Designing a minibinder against a Colwellia PqqD family protein

The starting design is an 87-residue minibinder that lays two helices across the strands and loops of its target, a PqqD family protein from Colwellia. A long loop follows the helices and reaches toward the target's helical region. All structures and binding effects here are model predictions, and experiments might show otherwise.

Target sequence: MNSFTNREQITIPQQFALRSWVSLEPGLEENEWVLIDNRSGAICTCNDSAGVLLVALQNGTTCDQLADALTSRFDVSVIEARQDALLFIQQLSGTGFVYENF

Starting design: NSFFMPLTDAEAVELAAVIKELLRRYRAVKRALRNGAANPEELRREAAQLKETLRPLIPILQEAQERNRLLGAGDAFAYRRERERRQ

Modelled complex:
């Protein structure tokens, strides 16, 4: 009962955040956001639902906290909100806008 | 002919900075209008001009940044929500 009791059993909350050089701006339309990587010039337009998640990511957040933000603003179950948050983080992580804080 | 030449990395960063500044100015103008600006018609014209300036710039930068064309998180998330609400 050695390593299994340590890191794999004791959950350290995974935190995700926008990188410090990434800007989040309201877009041209009222339901639009713009995500800008100031180091590469990469840009993404995002909708209002993504804005909820992106605002939470500005200061670091957990997947559970993201799901809570979604359930408080949208008519979704906790299970659906958690799945939506995970998929969103996966897509952003693949693009370099988000990093995982261990 | 509407071929777009690729931007260099430096040009992409500069255009992103311009877009960011214009978006912030656009938001400031929209905020002034909501707060009851003394000269609302002039501000409405400025907002319209900023919007027309910004509308082509964002796609230009997105096409220059192939990474951005693979981003769909916000759009994919919105599409799922919209379908669930309608059902």
């Amino acid at each position: 009962m050695n390593s299994f009791t340590n890191r794999e059993q004791i959950t350290i909350p995974q935190q995700f955040a926008l990188r410090s050089w990434v800007s989040l701006e309201p877009g041209l339309e009222e339901n639009e956001w713009v995500l800008i990587d100031n180091r590469s010039g990469a840009i993404c337009t995002c909708n209002d639902s993504a804005g909820v998640l992106l605002v939470a990511l500005q200061n670091g957040t957990t997947c559970d906290q993201l799901a809570d933000a979604l359930t408080s603003r949208f008519d979704v179950s906790v299970i659906e909100a958690r799945q939506d948050a995970l998929l969103f983080i996966q897509q952003l992580s693949g693009t370099g806008f988000v990093y995982e804080n261990f | 002919n509407s071929f777009f030449m690729p931007l260099t990395d430096a040009e992409a960063v500069e255009l992103a900075a311009v877009i960011k500044e214009l978006l912030r100015r656009y938001r400031a103008v929209k905020r002034a209008l909501r707060n009851g600006a003394a000269n609302p018609e002039e501000l409405r014209r400025e907002a319209a001009q900023l919007k027309e300036t910004l509308r082509p710039l964002i796609p230009i930068l997105q096409e220059a940044q192939e990474r951005n064309r693979l981003l769909g998180a916000g759009d994919a998330f919105a599409y799922r929500r919209e379908r669930e609400r309608r059902q």

On the binder's first helix, K20 hydrogen-bonds to target N38, R24 forms a salt bridge with target E25, and L23 rests on target G27, L28 and V34. Binder I19, I58 and L61 gather around target I43, while binder R81 pairs with target D84. Each candidate carries mutations in the binder and is compared with the working design, the best one so far.

1. For the variant with K to E at position 20 and L to K at position 54, predicted binding is far worse, and the starting design is kept. Binder K20 lies against target E25 and I36, and binder L54 against target L28. The candidate has no reliable pose, so its contacts are unknown. Placing one acid beside another and putting a charge against a leucine are both plausible causes.

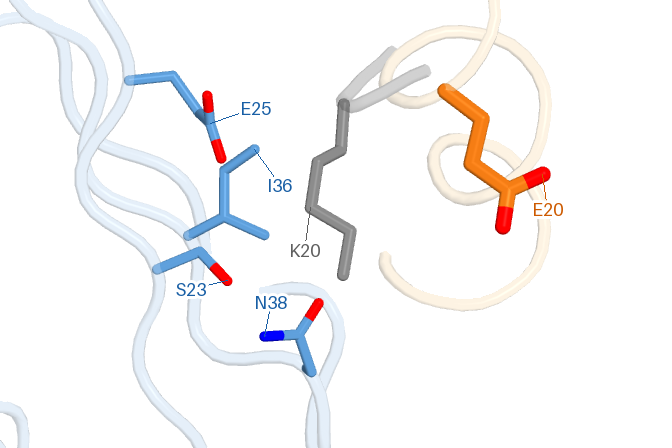
K to E at position 20, overlaid on the earlier pose near target S23, E25, I36 and N38, with the old side chain gray, the new one orange and target residues blue. In every panel, a dashed line is a polar contact in that particular model; the description keeps to bonds found in a majority of the models.

2. The predicted outcome for Q to N at position 65 and A to Y at position 78 is a gain, and this candidate becomes the working design. The shorter amide at 65 keeps its contact with target A42 and adds hydrogen bonds to the backbone of target G41 and I43. In the loop, tyrosine packs against target N47, which alanine only grazes. Binder F77 also gains a backbone hydrogen bond with target T45, although binder Y26 loses one to target L28. Either mutation could supply the benefit.

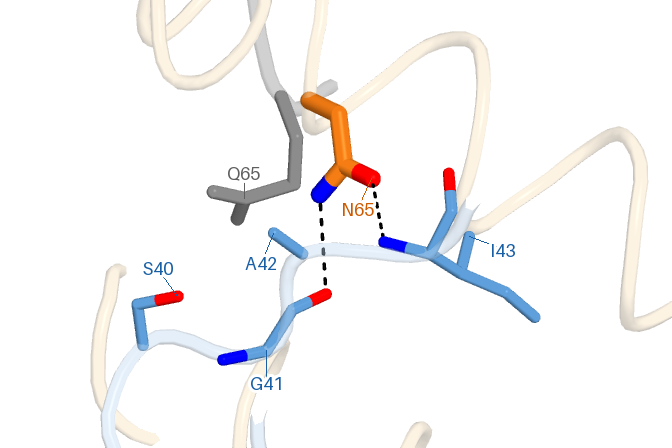
Q to N at position 65, with target S40, G41, A42 and I43.

3. With I to F at position 58 and A to S at position 76, predicted binding is about equal to that of the working design, which stays. The ring on the second helix reaches target V34 as well as I43, and the loop serine hydrogen-bonds to target T45. Added contacts evidently need not improve a design.

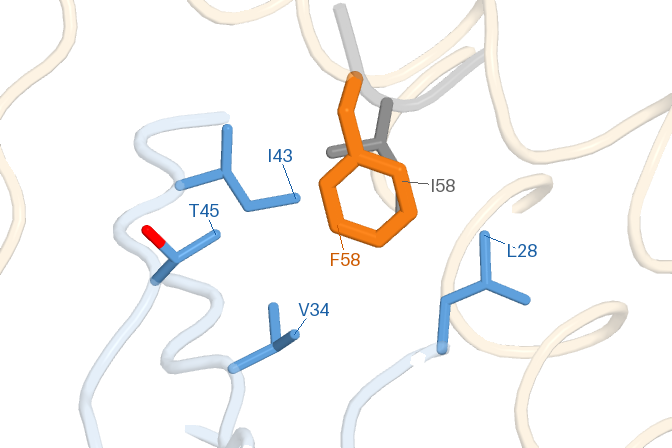
I to F at position 58, with target L28, V34, I43 and T45.

4. The next candidate has R to A at position 83 and R to I at position 85. The predicted verdict is neutral, and neither mutation is kept. Both loop arginines only brush target F74, with binder R83 also near target R73, and their replacements make no lasting contact. There seems to be little here to lose.

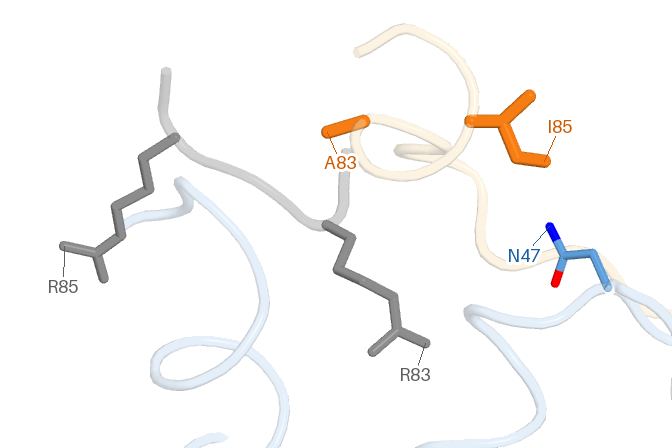
R to A at position 83 and R to I at position 85 near target N47, with the old binder overlaid on the new pose.

5. For L to A at position 70 and R to S at position 81, the interface is predicted to be weaker, so the candidate is dropped. Alanine gives up the leucine's packing on target S40 and A42. Serine loses the arginine's salt bridge to target D84, its packing on target V76 and its backbone hydrogen bond to target S49. Shortening both side chains probably loosens the loop's hold.

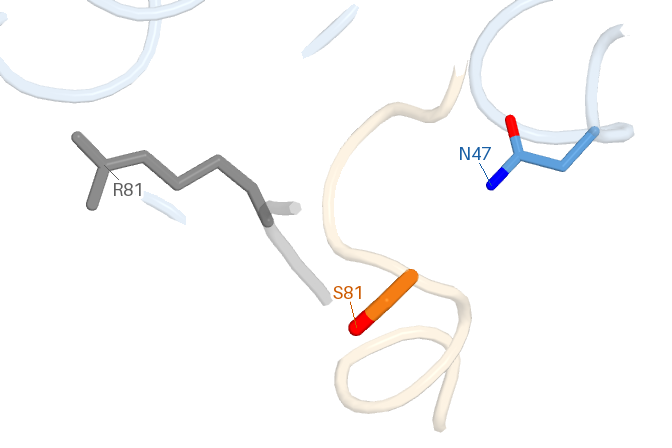
R to S at position 81 near target N47, with the old binder overlaid on the new pose.

6. The computed outcome for K to R at position 20 and R to L at position 85 is a wash, leaving the working design unchanged. Arginine preserves the hydrogen bond to target N38 and the packing on target I36, while trading target E25 for S23. Leucine at 85 makes no persistent contact. Together with candidate 1, this suggests that position 20 suits a long, positive hydrogen-bond donor.

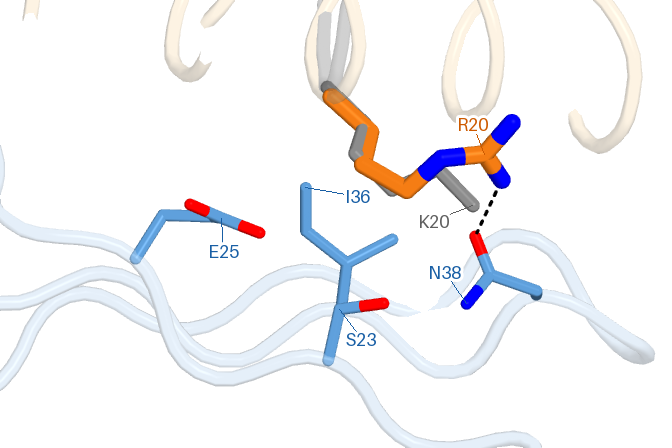
K to R at position 20, with target S23, E25, I36 and N38.

7. With K to E at position 51 and Q to R at position 62, predicted binding comes out about the same, and the candidate is set aside. Reversing the charge at 51 removes a salt bridge to target E29 and most contact with target L28. However, binder R55 takes over the bridge, and the new R62 packs on target I43. These second-helix contacts may compensate.

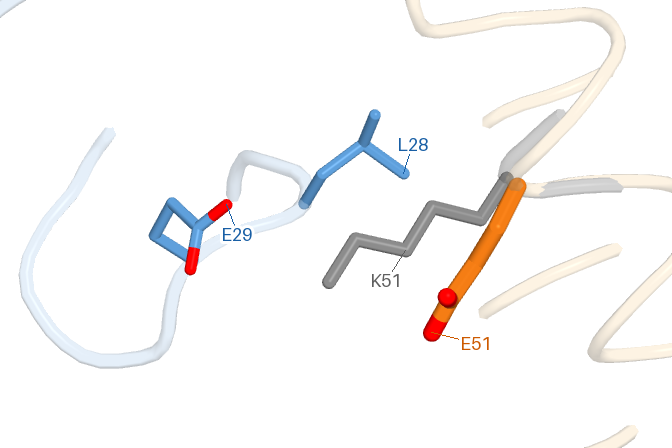
K to E at position 51, with target L28 and E29.

8. Next come L to E at position 23 and L to Y at position 70. The predicted verdict is a large loss, and both are discarded. Binder L23 sits on target G27 and V34, and binder L70 on target S40 and A42, but the candidate cannot be placed with confidence. Burying a carboxylate on a nonpolar patch is usually costly, and tyrosine may also crowd its site.

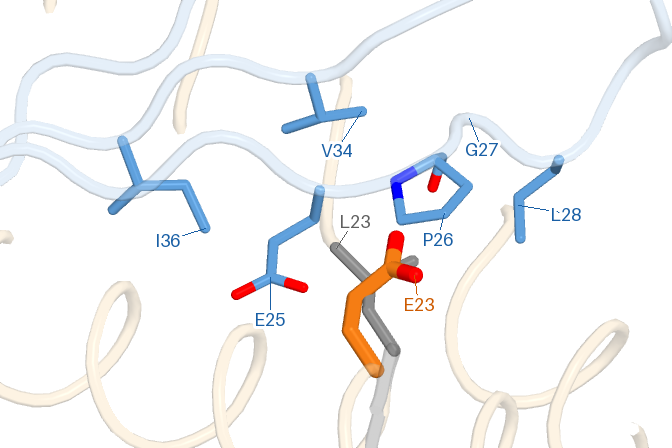
L to E at position 23, with target E25, G27, L28, V34 and I36.

9. The variant with Q to N at position 62 and Y to Q at position 78 is predicted to bind worse and is not kept. Position 62 is marginal with either amide, and glutamine at 78 still packs on target N47. Binder L70 loses contact with target S40, but that also happens harmlessly in candidate 4. The contacts do not explain this result.

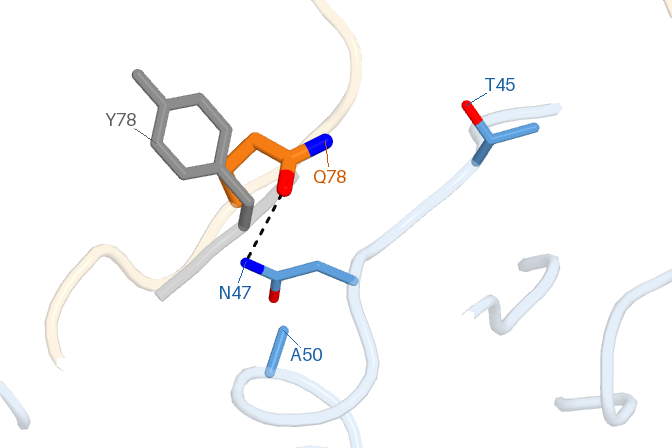
Y to Q at position 78, with target T45, N47 and A50.

10. For Y to Q at position 26 and E to D at position 82, the modelled outcome is a draw, so the working design stands. Glutamine only skims target G27 and L28, where tyrosine packs on the latter. The shorter acid in the loop loses a faint contact with target F74. Neither original contact appears essential.

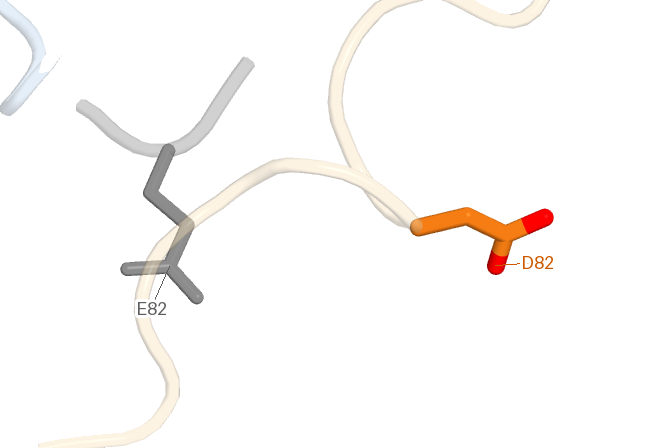
E to D at position 82, with the old binder overlaid on the new pose and no target residue close enough to draw.

11. With A to M at position 12 and E to A at position 84, predicted binding is stronger, and both mutations enter the working design. Methionine, like alanine, only grazes target S40 and G41. The glutamate at 84 has no stable contact, whereas alanine packs on target F74 and D75 and makes a backbone hydrogen bond with target R73. Removing a negative charge may let the loop settle beside target D75, although neither mutation is tested alone.

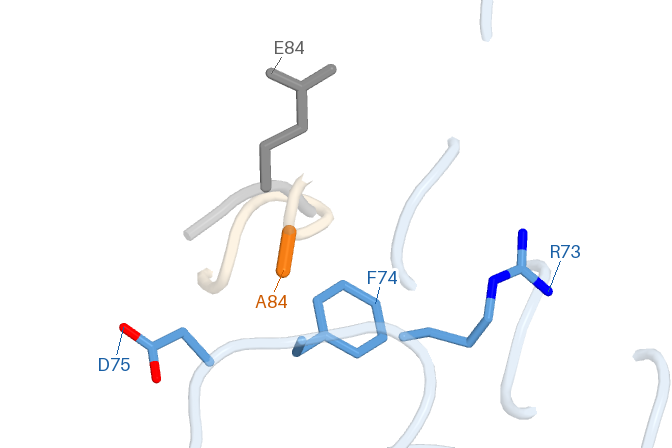
E to A at position 84, with target R73, F74 and D75.

12. The next pair is Y to E at position 79 and R to L at position 80. The predicted verdict is no change, and neither is adopted. Binder Y79 fills a site formed by target S49, A50, L53, L70, F74 and D84, which glutamate abandons. The new L80, replacing an unengaged arginine, moves onto target S49, A50, L53 and F88 and inherits the backbone hydrogen bond to target N47. Binder F77 loses some packing. The loop apparently shifts so that a hydrophobic neighbor can substitute for the tyrosine.

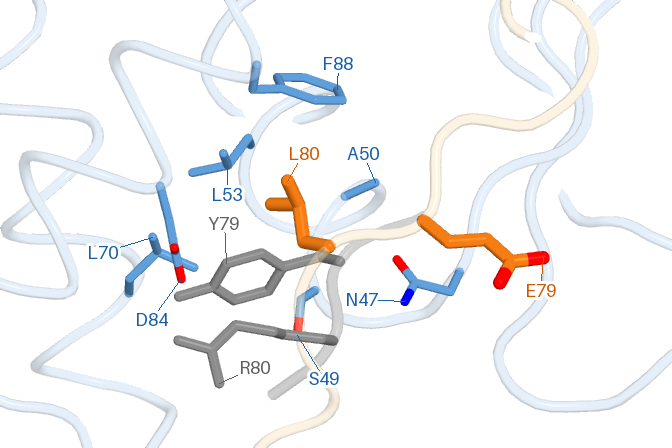
Y to E at position 79 and R to L at position 80, with target N47, S49, A50, L53, L70, D84 and F88.

13. The variant with V to I at position 13 and Y to S at position 78 is predicted to bind no differently and is passed over. Isoleucine extends the first helix's contact from target S40 to R39, while serine only brushes target N47. The ring at 78 therefore seems dispensable here, which cautions against blaming its removal for candidate 9.

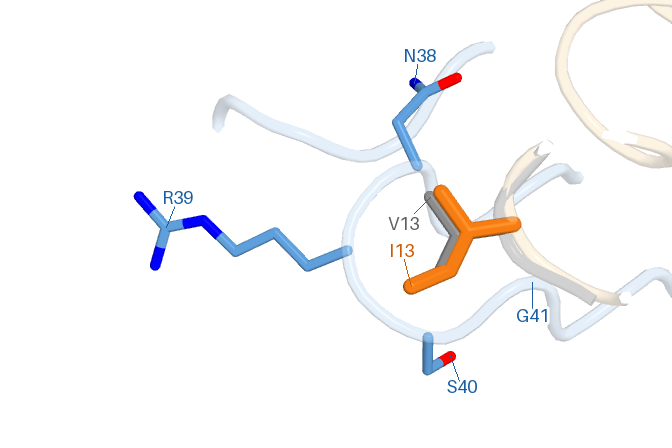
V to I at position 13, with target N38, R39, S40 and G41.

14. The predicted outcome for L to F at position 23 and I to K at position 58 is a loss, and the working design remains. Phenylalanine adds contacts with target E25 and L28. Lysine keeps target I43 and adds a salt bridge to target E32 and a hydrogen bond to target T45. Yet binder K20 loses its hold on target E25, I36 and N38. The ring may displace it, or the charge at 58 may be costly in a hydrophobic cluster.

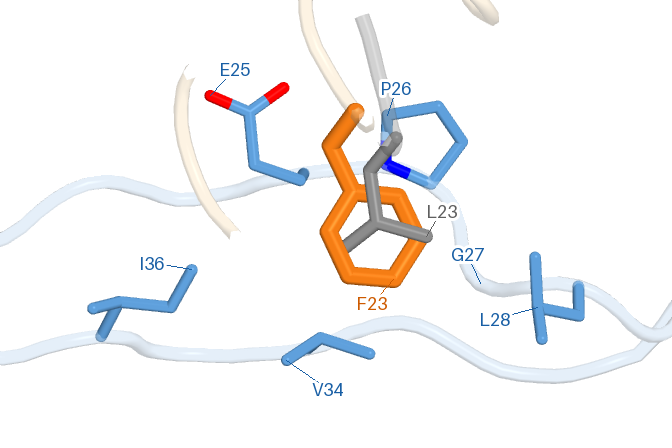
L to F at position 23, with target E25, G27, L28, V34 and I36.

15. With V to S at position 13 and L to F at position 71, predicted binding comes out weaker, so neither is retained. Serine exchanges packing on target S40 for a hydrogen bond to the backbone of target N38. The loop phenylalanine keeps target T95 but loses A42, and binder K20 slips off target I36. The new bond probably fails to repay the lost packing.

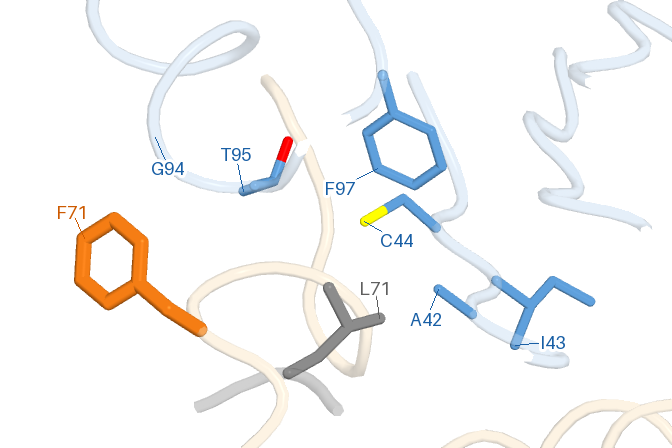
L to F at position 71, with target A42, I43, C44, T95 and F97.

16. This candidate combines D to E at position 9 with V to I at position 13. The predicted verdict is a tie, and the working design is kept. Neither acid at 9 engages the target steadily. Isoleucine again reaches target R39 as well as S40, without evident benefit.

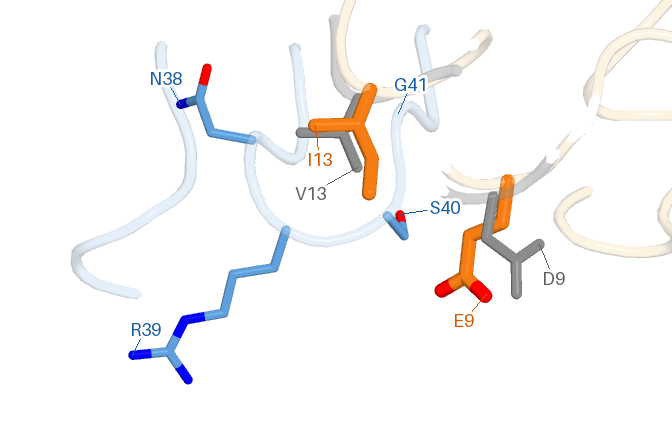
D to E at position 9 and V to I at position 13, with target N38, R39, S40 and G41.

The best design is candidate 11, which carries A to M at position 12, Q to N at position 65, A to Y at position 78 and E to A at position 84. It is predicted to bind far better than the starting design, with a confidently modelled interface.

Final design: NSFFMPLTDAEMVELAAVIKELLRRYRAVKRALRNGAANPEELRREAAQLKETLRPLIPILQEANERNRLLGAGDAFYYRRERARRQ

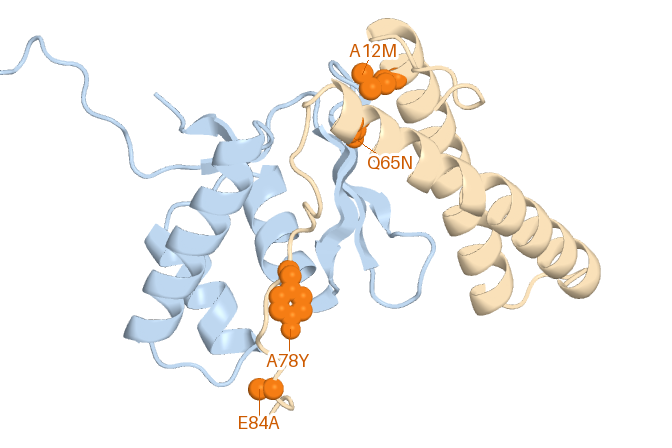
The final complex, with the target pale blue, the binder pale orange and the side chains that differ from the start as orange spheres.

Along the helices, the predictions favor nonpolar side chains at binder positions 19, 58 and 61 around target I43, leucine at 23 over target V34, and leucine at 54 on target L28. Position 13 suits valine or isoleucine, position 20 suits lysine or arginine, and asparagine at 65 can hydrogen-bond to the target's backbone.

In the loop, the predictions favor leucines at 70 and 71, a hydrophobic side chain from 79 or 80 against target L53, arginine at 81 opposite target D84, and a small, uncharged residue at 84. Binder F77, though never varied, appears to anchor the loop among target L35, F88, L92 and F97. The changes to avoid, each seen only in a paired mutation, are acids at 20 or 23, lysine at 54 or 58, serine at 13 or 81, alanine at 70, and aromatic rings in place of the leucines at 23, 70 and 71.